# Mutations in an antibody Fv designed against a Gryllotalpicola LuxR family regulator

The target was a LuxR family transcriptional regulator from Gryllotalpicola, or possibly one domain of it.

Target sequence: MPEPHDDYDLTGRELQILGLLAHGLTAAAIGRYLRISDRTVRKHLENSYRKLHCSDRLVAVDRARAAGLLPKLPIVPPSAEARES

Starting Fv, numbered sequentially along each chain: VH: EVQLVESGGGLVQPGGSLRLSCATSGYDFDDLYLHWVRQAPGKGLEWVASIRVVFSMANYNQRFKGRFTISLDKSKRTAYLQMNSLRAEDTAVYYCASLQSSRFDYWGQGTLVTVSS VL: DIQMTQSPSSLSASVGDRVTITCRASQSVYFLGRNSLHWYQQKPGKAPKVLISYASRLQSGVPSRFSGSGSGTDFTLTISSLQPEDFATYYCQHRFSFPYTFGQGTKVEIK

The predicted pose of the binder on its target:
């Protein structure tokens, strides 16, 4: 029953960004939500791609999910979370 | 530079409960992947549970049959291990560790839990 | 569950000796380009300290006499020239899948 689960040295911020990316947010939207520049978001993504051995956002999200790094339920986008509270 | 300080260990009777704390500093709490690892006297290391702070996503060693639960207080940058229905075999030093990034593999000093009549 | 078996369980050696410790996983711990196998050193009364991550990546601040090798199920920690401060217990660990497990440990003692 155990599925692969490897941390790939991904930080919590990198995982947060990957989760938001999985919901279809752009780098700019992620930056606005996290209160960081989209250049900083792109740097985090670049590091994540290197750690996950990929260069494509869809592959990165798929690999992070396959490695058990993202919640099994969809990550609630920050705007959706804000509407809820 | 991450600092992890465990507390809450002590002597408890079988069937009792304890809550261990792992206070963290020196790093963004949401970036942490925290682990509880225990070591019985003279024995090896055993993984107890982990939590990925950013998602509050916890995983447990099923060997403990749901007796142990991790929780977080993000305002205090602290993780907790609630241990219930304690047994003599739960006697161990309990370590809190950050094992996510090889650059940030940090361990606390450990806190001793003794379960004895 | 993946069981991690270390060999030997203990050894005695002299300063300057080459020491080899092996770790066998009951299933492959290789996934997406990496072996989720890590080596730790523990001295009495102290918390463990990471030496090697992902089978072969030496941690910052760890002396170069330590090295790791292997892939899949079979892994080796080597100390090329044992020093007085290396007398400790060594553990391998996988973080491939839950539950994470450690080997039983290898105690390295002075001869």
């Amino acid at each position: 029953m155990p599925e692969p689960h490897d941390d790939y040295d991904l930080t919590g911020r990198e995982l947060q960004i990957l989760g938001l990316l999985a919901h279809g947010l752009t780098a700019a939207a992620i930056g606005r939500y996290l209160r960081i520049s989209d250049r900083t978001v792109r740097k985090h993504l670049e590091n994540s791609y290197r750690k996950l051995h990929c260069s494509d956002r869809l592959v990165a999200v798929d690999r992070a999910r396959a490695a058990g790094l993202l919640p099994k339920l969809p990550i609630v986008p920050p705007s959706a979370e804000a509407r809820e509270s | 530079e991450v600092q992890l300080v465990e507390s809450g260990g002590g002597l408890v009777q079988p069937g009792g409960s304890l809550r261990l704390s792992c206070a963290t500093s020196g790093y963004d709490f949401d970036d942490l992947y925290l682990h509880w690892v225990r070591q019985a006297p003279g024995k090896g290391l055993e993984w107890v549970a982990s939590i990925r702070v950013v998602f509050s996503m916890a995983n447990y060693n099923q060997r403990f049959k749901g007796r142990f639960t991790i929780s977080l207080d993000k305002s205090k940058r602290t993780a907790y291990l609630q241990m219930n229905s304690l047994r003599a075999e739960d006697t161990a030093v309990y370590y809190c560790a950050s094992l996510q990034s090889s650059r940030f593999d940090y361990w606390g000093q450990g806190t001793l839990v003794t379960v004895s009549s | 569950d993946i069981q991690m078996t270390q060999s030997p369980s203990s050894l005695s050696a002299s300063v300057g000796d080459r020491v080899t410790i092996t770790c066998r996983a009951s299933q492959s711990v290789y996934f997406l380009g990496r072996n989720s196998l890590h080596w730790y050193q523990q001295k009495p009364g102290k918390a463990p300290k990471v030496l090697i991550s992902y089978a072969s990546r030496l941690q910052s601040g760890v002396p170069s006499r330590f090295s790791g090798s292997g892939s899949g199920t079979d892994f080796t920690l080597t100390i090329s020239s044992l020093q007085p401060e290396d007398f400790a217990t060594y553990y391998c660990q996988h973080r491939f899948s839950f539950p994470y497990t450690f080997g039983q440990g290898t105690k390295v003692e002075i001869k």

All structures and changes in binding described here were computed, and none was measured.

## 1. Light R34A

Light Arg34, in CDR-L1, lay against target Tyr8 and formed a salt bridge with target Asp9. The predicted effect of the mutation was positive, and this mutant replaced the starting design as the baseline.

Ala34 kept the Tyr8 contact without the salt bridge, and light Tyr54 gained a contact with target Asp6. The bridge may have been dispensable because light Arg57 also paired with Asp9, and a smaller side chain perhaps let the target loop settle closer.

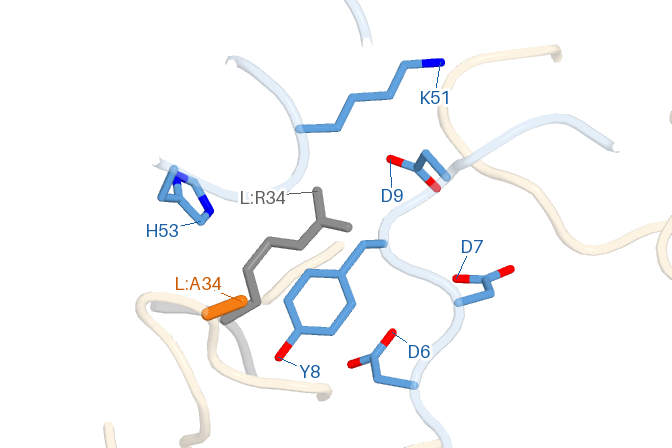
Light R34A near target Asp6, Asp7, Tyr8 and Asp9, with the old side chain in gray, the new one in orange and target residues in blue. Each close-up shows one of several predicted models, with close polar atoms joined by dashes; the description keeps to bonds found in a majority of the models.

## 2. Heavy V54P

Heavy Val54, in CDR-H2, rested against Gly12 and Gln16 of a target helix. With proline there, the modelled interface deteriorated, and valine was retained.

Pro54 touched the same residues. Light Tyr54 lost its contact with target Asp6, while heavy Ser102 and Arg103 reached target Asp9 and Thr11, respectively. These shifts did not clearly explain the result, though proline's constrained backbone may have strained CDR-H2.

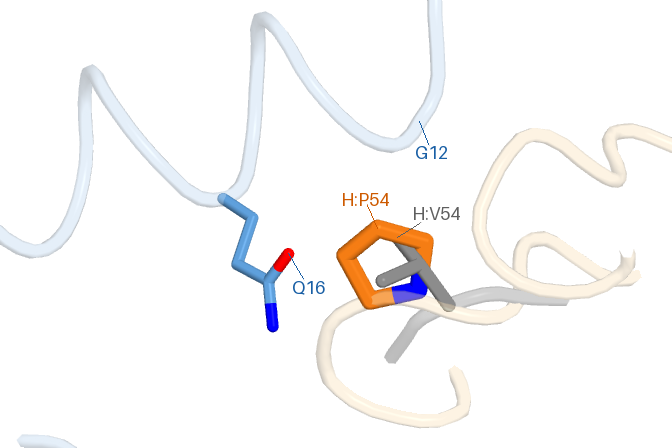
Heavy V54P beside target Gly12 and Gln16.

## 3. Light F96R

Light Phe96, in CDR-L3, touched target Pro4 and made a backbone-to-backbone hydrogen bond with target His5. The predicted effect was neutral, so the baseline stood.

Arg96 preserved both interactions. Light Gly33 added a backbone hydrogen bond to target His53, and light Arg95 formed a salt bridge with target Asp7. The aromatic ring appeared unnecessary, as might be expected where the hydrogen bond came from the main chain.

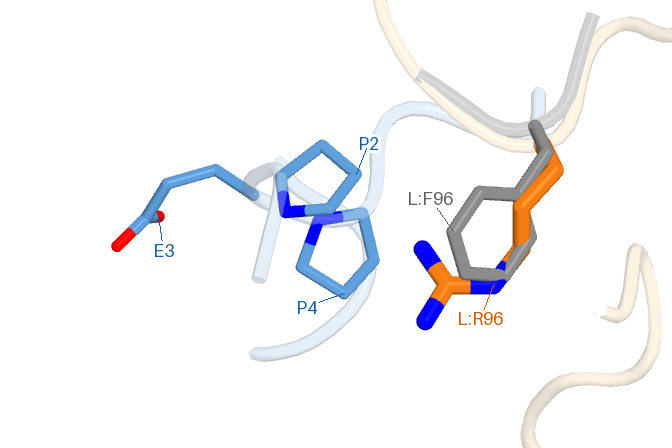
Light F96R beside target Pro2, Glu3 and Pro4.

## 4. Heavy S56D and light F96R

Heavy Ser56, in CDR-H2, had no persistent contact with the target, while light Phe96 met target Pro4 and His5. Mutating both left the modelled interface about as good as the baseline, and neither mutation was kept.

Asp56 likewise found no partner, and Arg96 behaved as before. The bridge from light Arg95 to target Asp7 reappeared, and heavy Ser101 touched target Asp9. Since F96R alone was neutral, S56D probably mattered little.

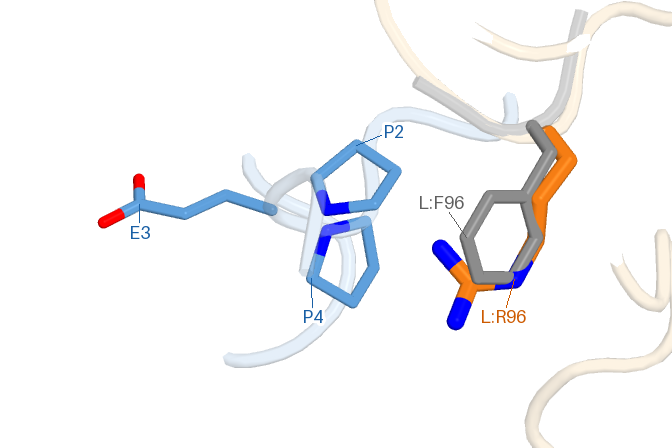
Light F96R, from the double mutant, near target Pro2, Glu3 and Pro4.

## 5. Heavy Y33K

Heavy Tyr33, in CDR-H1, lay against target Asp7. Lysine improved the modelled interface, and the mutation joined light R34A in the baseline.

Lys33 kept that contact and added a salt bridge to Asp7. Heavy Arg52 also paired with Asp7, while light Tyr54 gave up its hydrogen bond to it. A flexible cation plausibly complemented this acidic loop better than a neutral ring did.

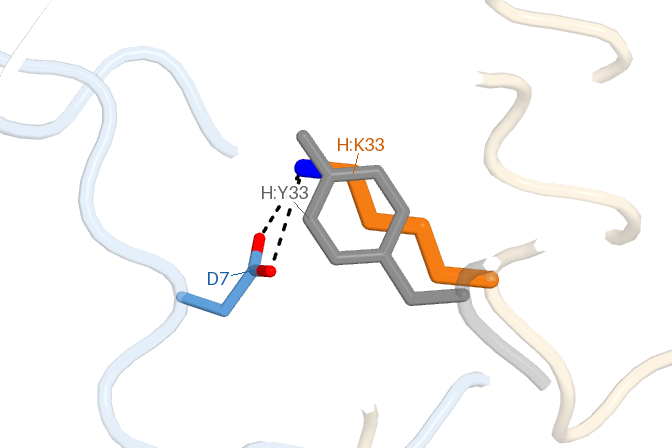
Heavy Y33K beside target Asp7.

## 6. Light S36N

Light Ser36, in CDR-L1, sat against target Asp6 and hydrogen-bonded to it. The predicted effect of asparagine was strongly negative, and the mutant was discarded.

Asn36 bonded to the backbone of target His5 instead. In the heavy chain, Lys33 lost its packing against target Asp7, and Asp31 and Arg52 lost hydrogen bonds to the backbone of target Gly12 and Leu10, respectively. The larger amide may not have fitted beside Asp6, displacing the loop enough to disturb distant contacts.

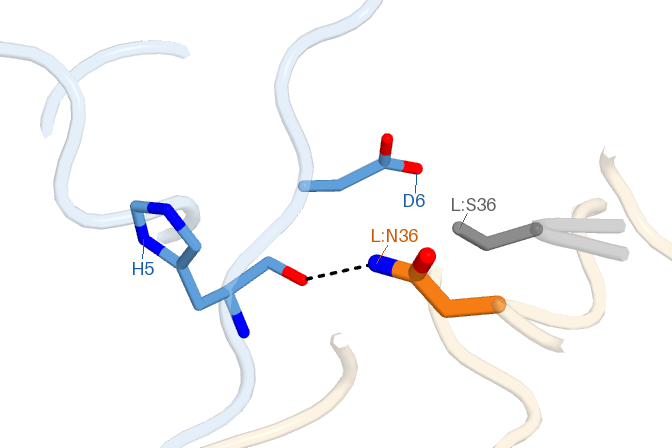
Light S36N beside target His5 and Asp6.

## 7. Light F96S and S97P

In CDR-L3, light Phe96 touched target Pro4 and bonded to the His5 backbone, and light Ser97 touched target Pro2. Together the mutations had a positive predicted effect, and both entered the baseline.

Ser96 hydrogen-bonded to target His5, and Ser96, Pro97 and light Phe31 all lay against that histidine. Target Asp6 gained a hydrogen bond from light His38 and a backbone-to-backbone bond with light Arg95. Heavy Lys33 lost its hold on target Asp7, including the salt bridge, and light Gln27 left target Pro2. A small polar residue followed by a rigid one may have shaped the loop around His5 and Asp6, but their contributions could not be separated.

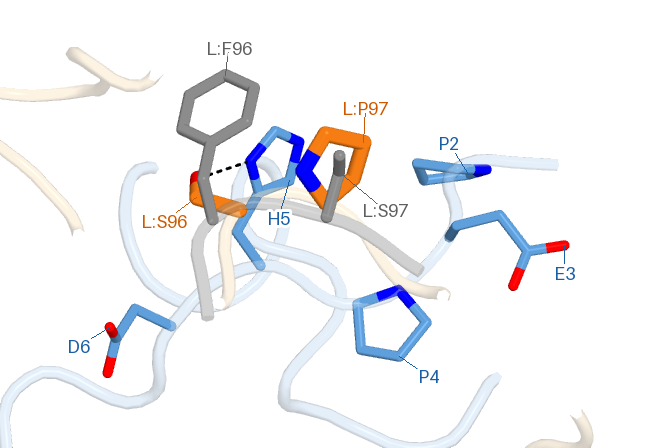
Light F96S and S97P along the target segment from Pro2 to Asp6.

## 8. Heavy M57F

Heavy Met57, in CDR-H2, covered a nonpolar target patch of Leu69, Leu70 and Pro71. The modelled interface deteriorated with phenylalanine, so methionine stayed.

Phe57 reached Leu70 and Pro71 but not Leu69, and light Arg95 lost a salt bridge with target Asp6. A rigid ring presumably followed this surface less well than a flexible chain.

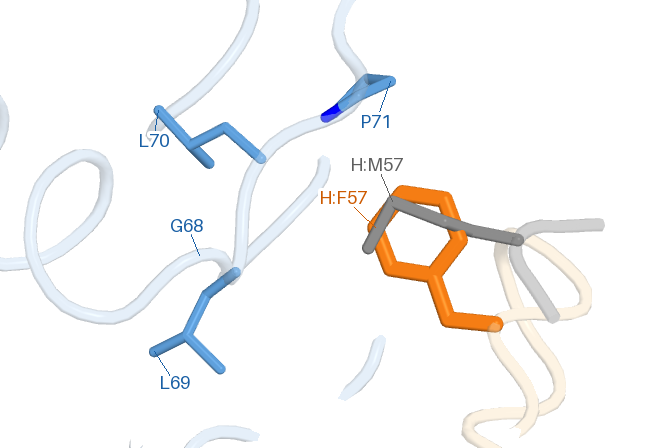
Heavy M57F beside target Gly68, Leu69, Leu70 and Pro71.

## 9. Heavy M57R and light P97S

Heavy Met57 lay across target Leu69, Leu70 and Pro71, and light Pro97 rested on target His5. This pair of mutations had a large negative predicted effect and was not carried forward.

Arg57 hydrogen-bonded to the backbone of target Gly68, Leu69 and Leu70, but kept nonpolar contact only with Leu69. Ser97 merely grazed target Glu3 and His5. Light His38 lost its hydrogen bond to target Asp6, and light Arg95 lost its salt bridge and packing there, although heavy Lys33 regained its bridge to target Asp7. The new polar bonds apparently did not compensate, and either mutation could have been responsible.

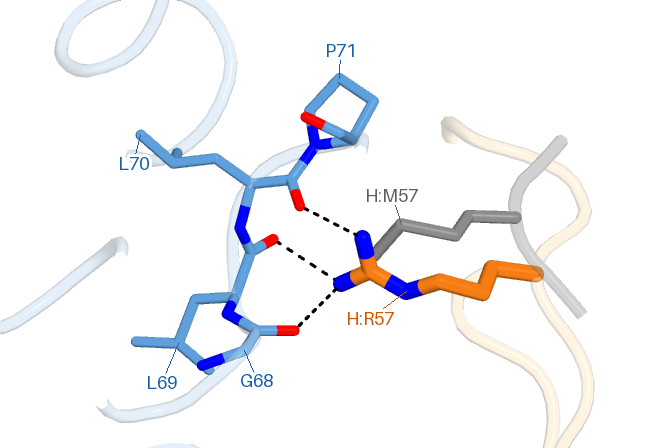
Heavy M57R beside target Gly68, Leu69, Leu70 and Pro71.

## 10. Light F98Y

Light Phe98, in CDR-L3, lay against target Pro4 and shared a backbone hydrogen bond with it. Tyrosine made no appreciable difference to predicted binding, and the baseline was unchanged.

Tyr98 reproduced both interactions. Either ring seemed adequate against the proline, and the added hydroxyl found no target partner.

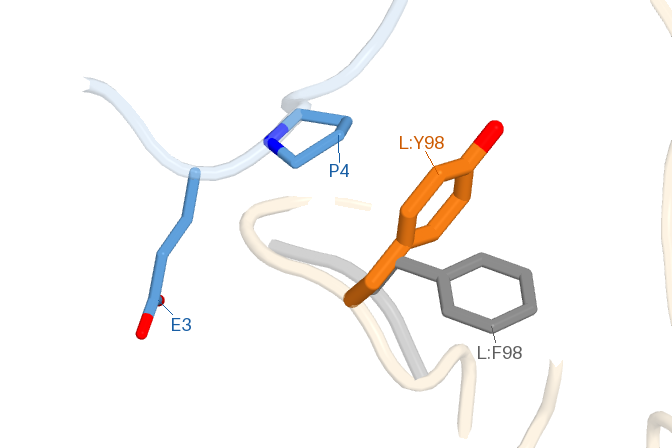
Light F98Y beside target Glu3 and Pro4.

## 11. Heavy S101T and light H38T

Heavy Ser101, in CDR-H3, only brushed target Asp9, whereas light His38, in CDR-L1, hydrogen-bonded to target Asp6. The modelled interface deteriorated sharply, and both mutations were dropped.

Neither threonine held a lasting contact, and the Fv shifted on the target. Heavy Asp31 and Arg52 lost hydrogen bonds to the target backbone at Gly12, Arg13 and Leu10, despite new contacts elsewhere with target Thr11, Leu15 and Ala67. Thr38 may have been too short to reach Asp6, although H38T was not tested alone.

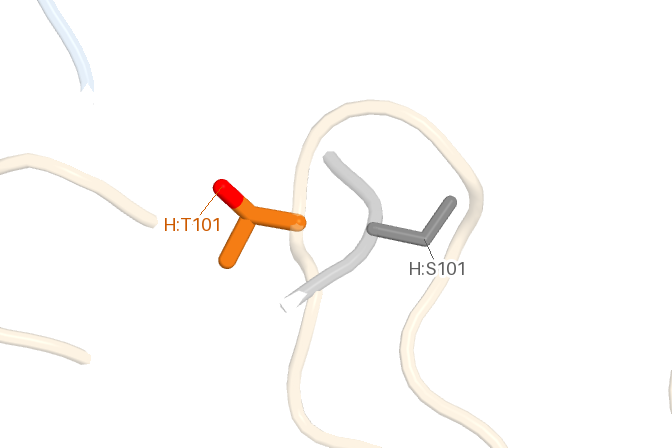
Heavy S101T, with the old binder laid onto the new pose and no target residue close enough to be drawn.

## 12. Heavy S101I

Heavy Ser101, with its marginal contact to target Asp9, was mutated on its own. The predicted effect was negligible, and serine remained in the baseline.

Ile101 made a backbone hydrogen bond to Asp9, which required no particular side chain. Tolerance of this larger branched residue suggested, without proving it, that light H38T had been the costlier mutation in the preceding mutant.

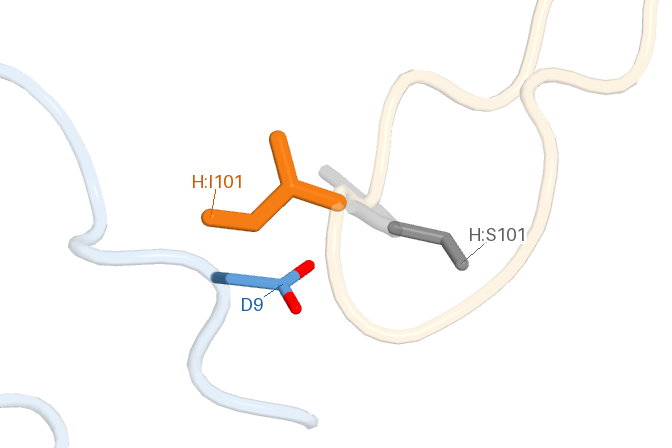
Heavy S101I beside target Asp9.

## 13. Heavy D31N and light S96R

Heavy Asp31, in CDR-H1, hydrogen-bonded to the backbone of target Gly12 and Arg13, and light Ser96 bonded to target His5. The predicted effect was markedly negative, leaving the baseline in place.

The binding pose moved. Asn31 touched target Thr11 and bonded to the Gly12 backbone but not to Arg13, while Arg96 had no stable partner. Heavy Arg52 lost its bond to target Leu10, and light Leu32 replaced light Phe31 against target His5. Aspartate may have suited the start of the target helix, where exposed backbone amides favor a negative charge. However, Arg96, though tolerated earlier, might have fitted poorly next to Pro97, so the cause remained unresolved.

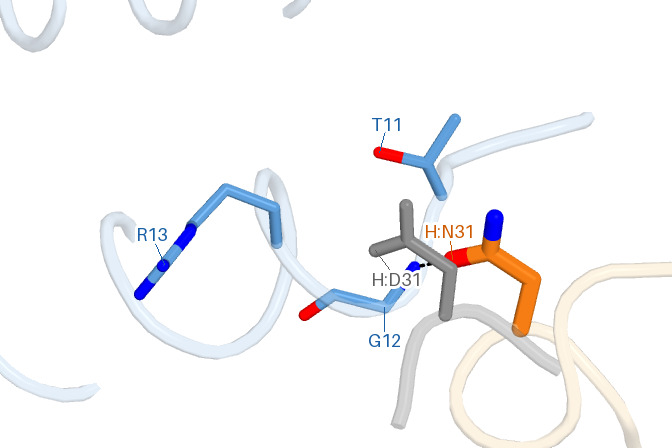
Heavy D31N beside target Thr11, Gly12 and Arg13.

## 14. Light G33N and P97S

Light Gly33, in CDR-L1, made only slight contact with target His53, and light Pro97 lay against target His5. With both replaced, the modelled interface deteriorated, and the mutant was set aside.

Asn33 settled against His53, while Ser97 touched target Pro2 and bonded to the His5 backbone. Light Phe31 left His5, and light His38 and Arg95 lost hydrogen bonds to target Asp6. Both mutants containing P97S thus lost bonds to Asp6, hinting that proline organized this region, though neither isolated the reversion.

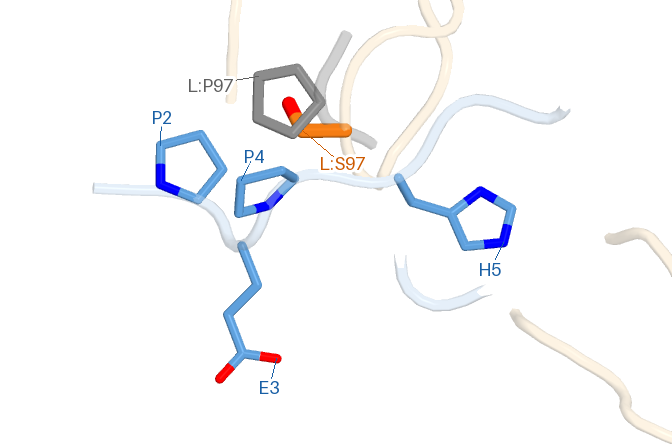
Light P97S beside target Pro2, Glu3, Pro4 and His5.

## 15. Heavy F55L and light Y54V

Heavy Phe55, in CDR-H2, nestled against target Leu15, Gln16, Leu70 and Pro71. Light Tyr54, in CDR-L2, lay along target Asp6, Tyr8 and Asp9, hydrogen-bonding to Asp6 and the Tyr8 backbone. The predicted effect was severely negative, and neither mutation was adopted.

The complex could not be modelled reliably, so new contacts could not be assigned. Shrinking both aromatic residues probably weakened the hold on the nonpolar patch and the acidic loop at once, in unknown proportions.

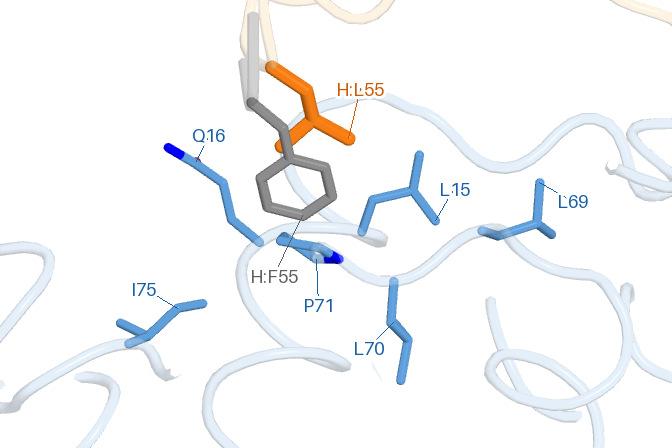
Heavy F55L near target Leu15, Gln16, Leu70, Pro71 and Ile75.

## Final design

The best design was mutant 7, carrying heavy Y33K and light R34A, F96S and S97P. Its interface was modelled with confidence, and its predicted binding was far better than that of the starting Fv.

Final Fv sequence: VH: EVQLVESGGGLVQPGGSLRLSCATSGYDFDDLKLHWVRQAPGKGLEWVASIRVVFSMANYNQRFKGRFTISLDKSKRTAYLQMNSLRAEDTAVYYCASLQSSRFDYWGQGTLVTVSS VL: DIQMTQSPSSLSASVGDRVTITCRASQSVYFLGANSLHWYQQKPGKAPKVLISYASRLQSGVPSRFSGSGSGTDFTLTISSLQPEDFATYYCQHRSPFPYTFGQGTKVEIK

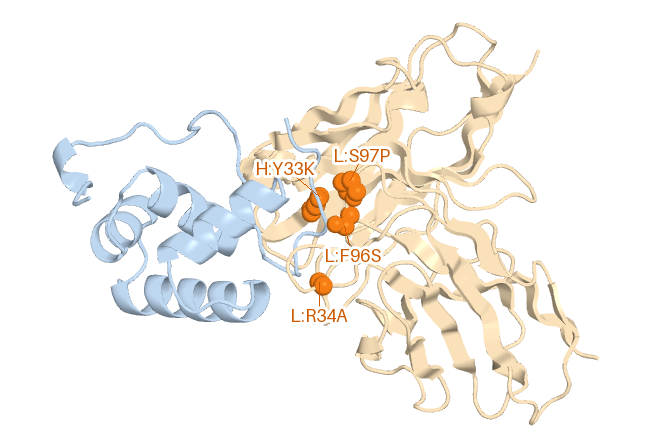
The final complex, with the target in pale blue, the binder in pale orange and side chains that differ from the start as orange spheres.

## What the predictions favored

Along the target loop from Pro4 to Asp9, the predictions favored closely fitted polar groups. Target Asp6 was held by light Ser36, His38, Tyr54 and Arg95, and every mutant that replaced Ser36, His38 or Tyr54 fared much worse. Light Ser96 and Pro97 together suited target His5, and either phenylalanine or tyrosine at light 98 suited Pro4. Heavy Arg52 and light Arg57 supplied positive charges for target Asp7 and Asp9. Heavy Lys33 helped when introduced, although its bridge did not persist, and alanine was preferable to arginine at light 34.

On the neighboring surface, the favored arrangement placed heavy Asp31 at the backbone of target Gly12 and Arg13, and heavy Val54 against Gly12 and Gln16. Aromatic heavy Phe55 and flexible, nonpolar heavy Met57 covered the patch formed by target Leu15, Leu69, Leu70 and Pro71. Heavy positions 56 and 101 offered little to gain with the residues tried.

The clearest mutations to avoid were asparagine at light 36, proline at heavy 54 and phenylalanine at heavy 57. Paired mutations also argued, less directly, against a charge at heavy 57 and against replacing heavy Asp31, heavy Phe55 or light Pro97. An added salt bridge or hydrogen bond was not predicted to help when it came at the expense of the network around target Asp6.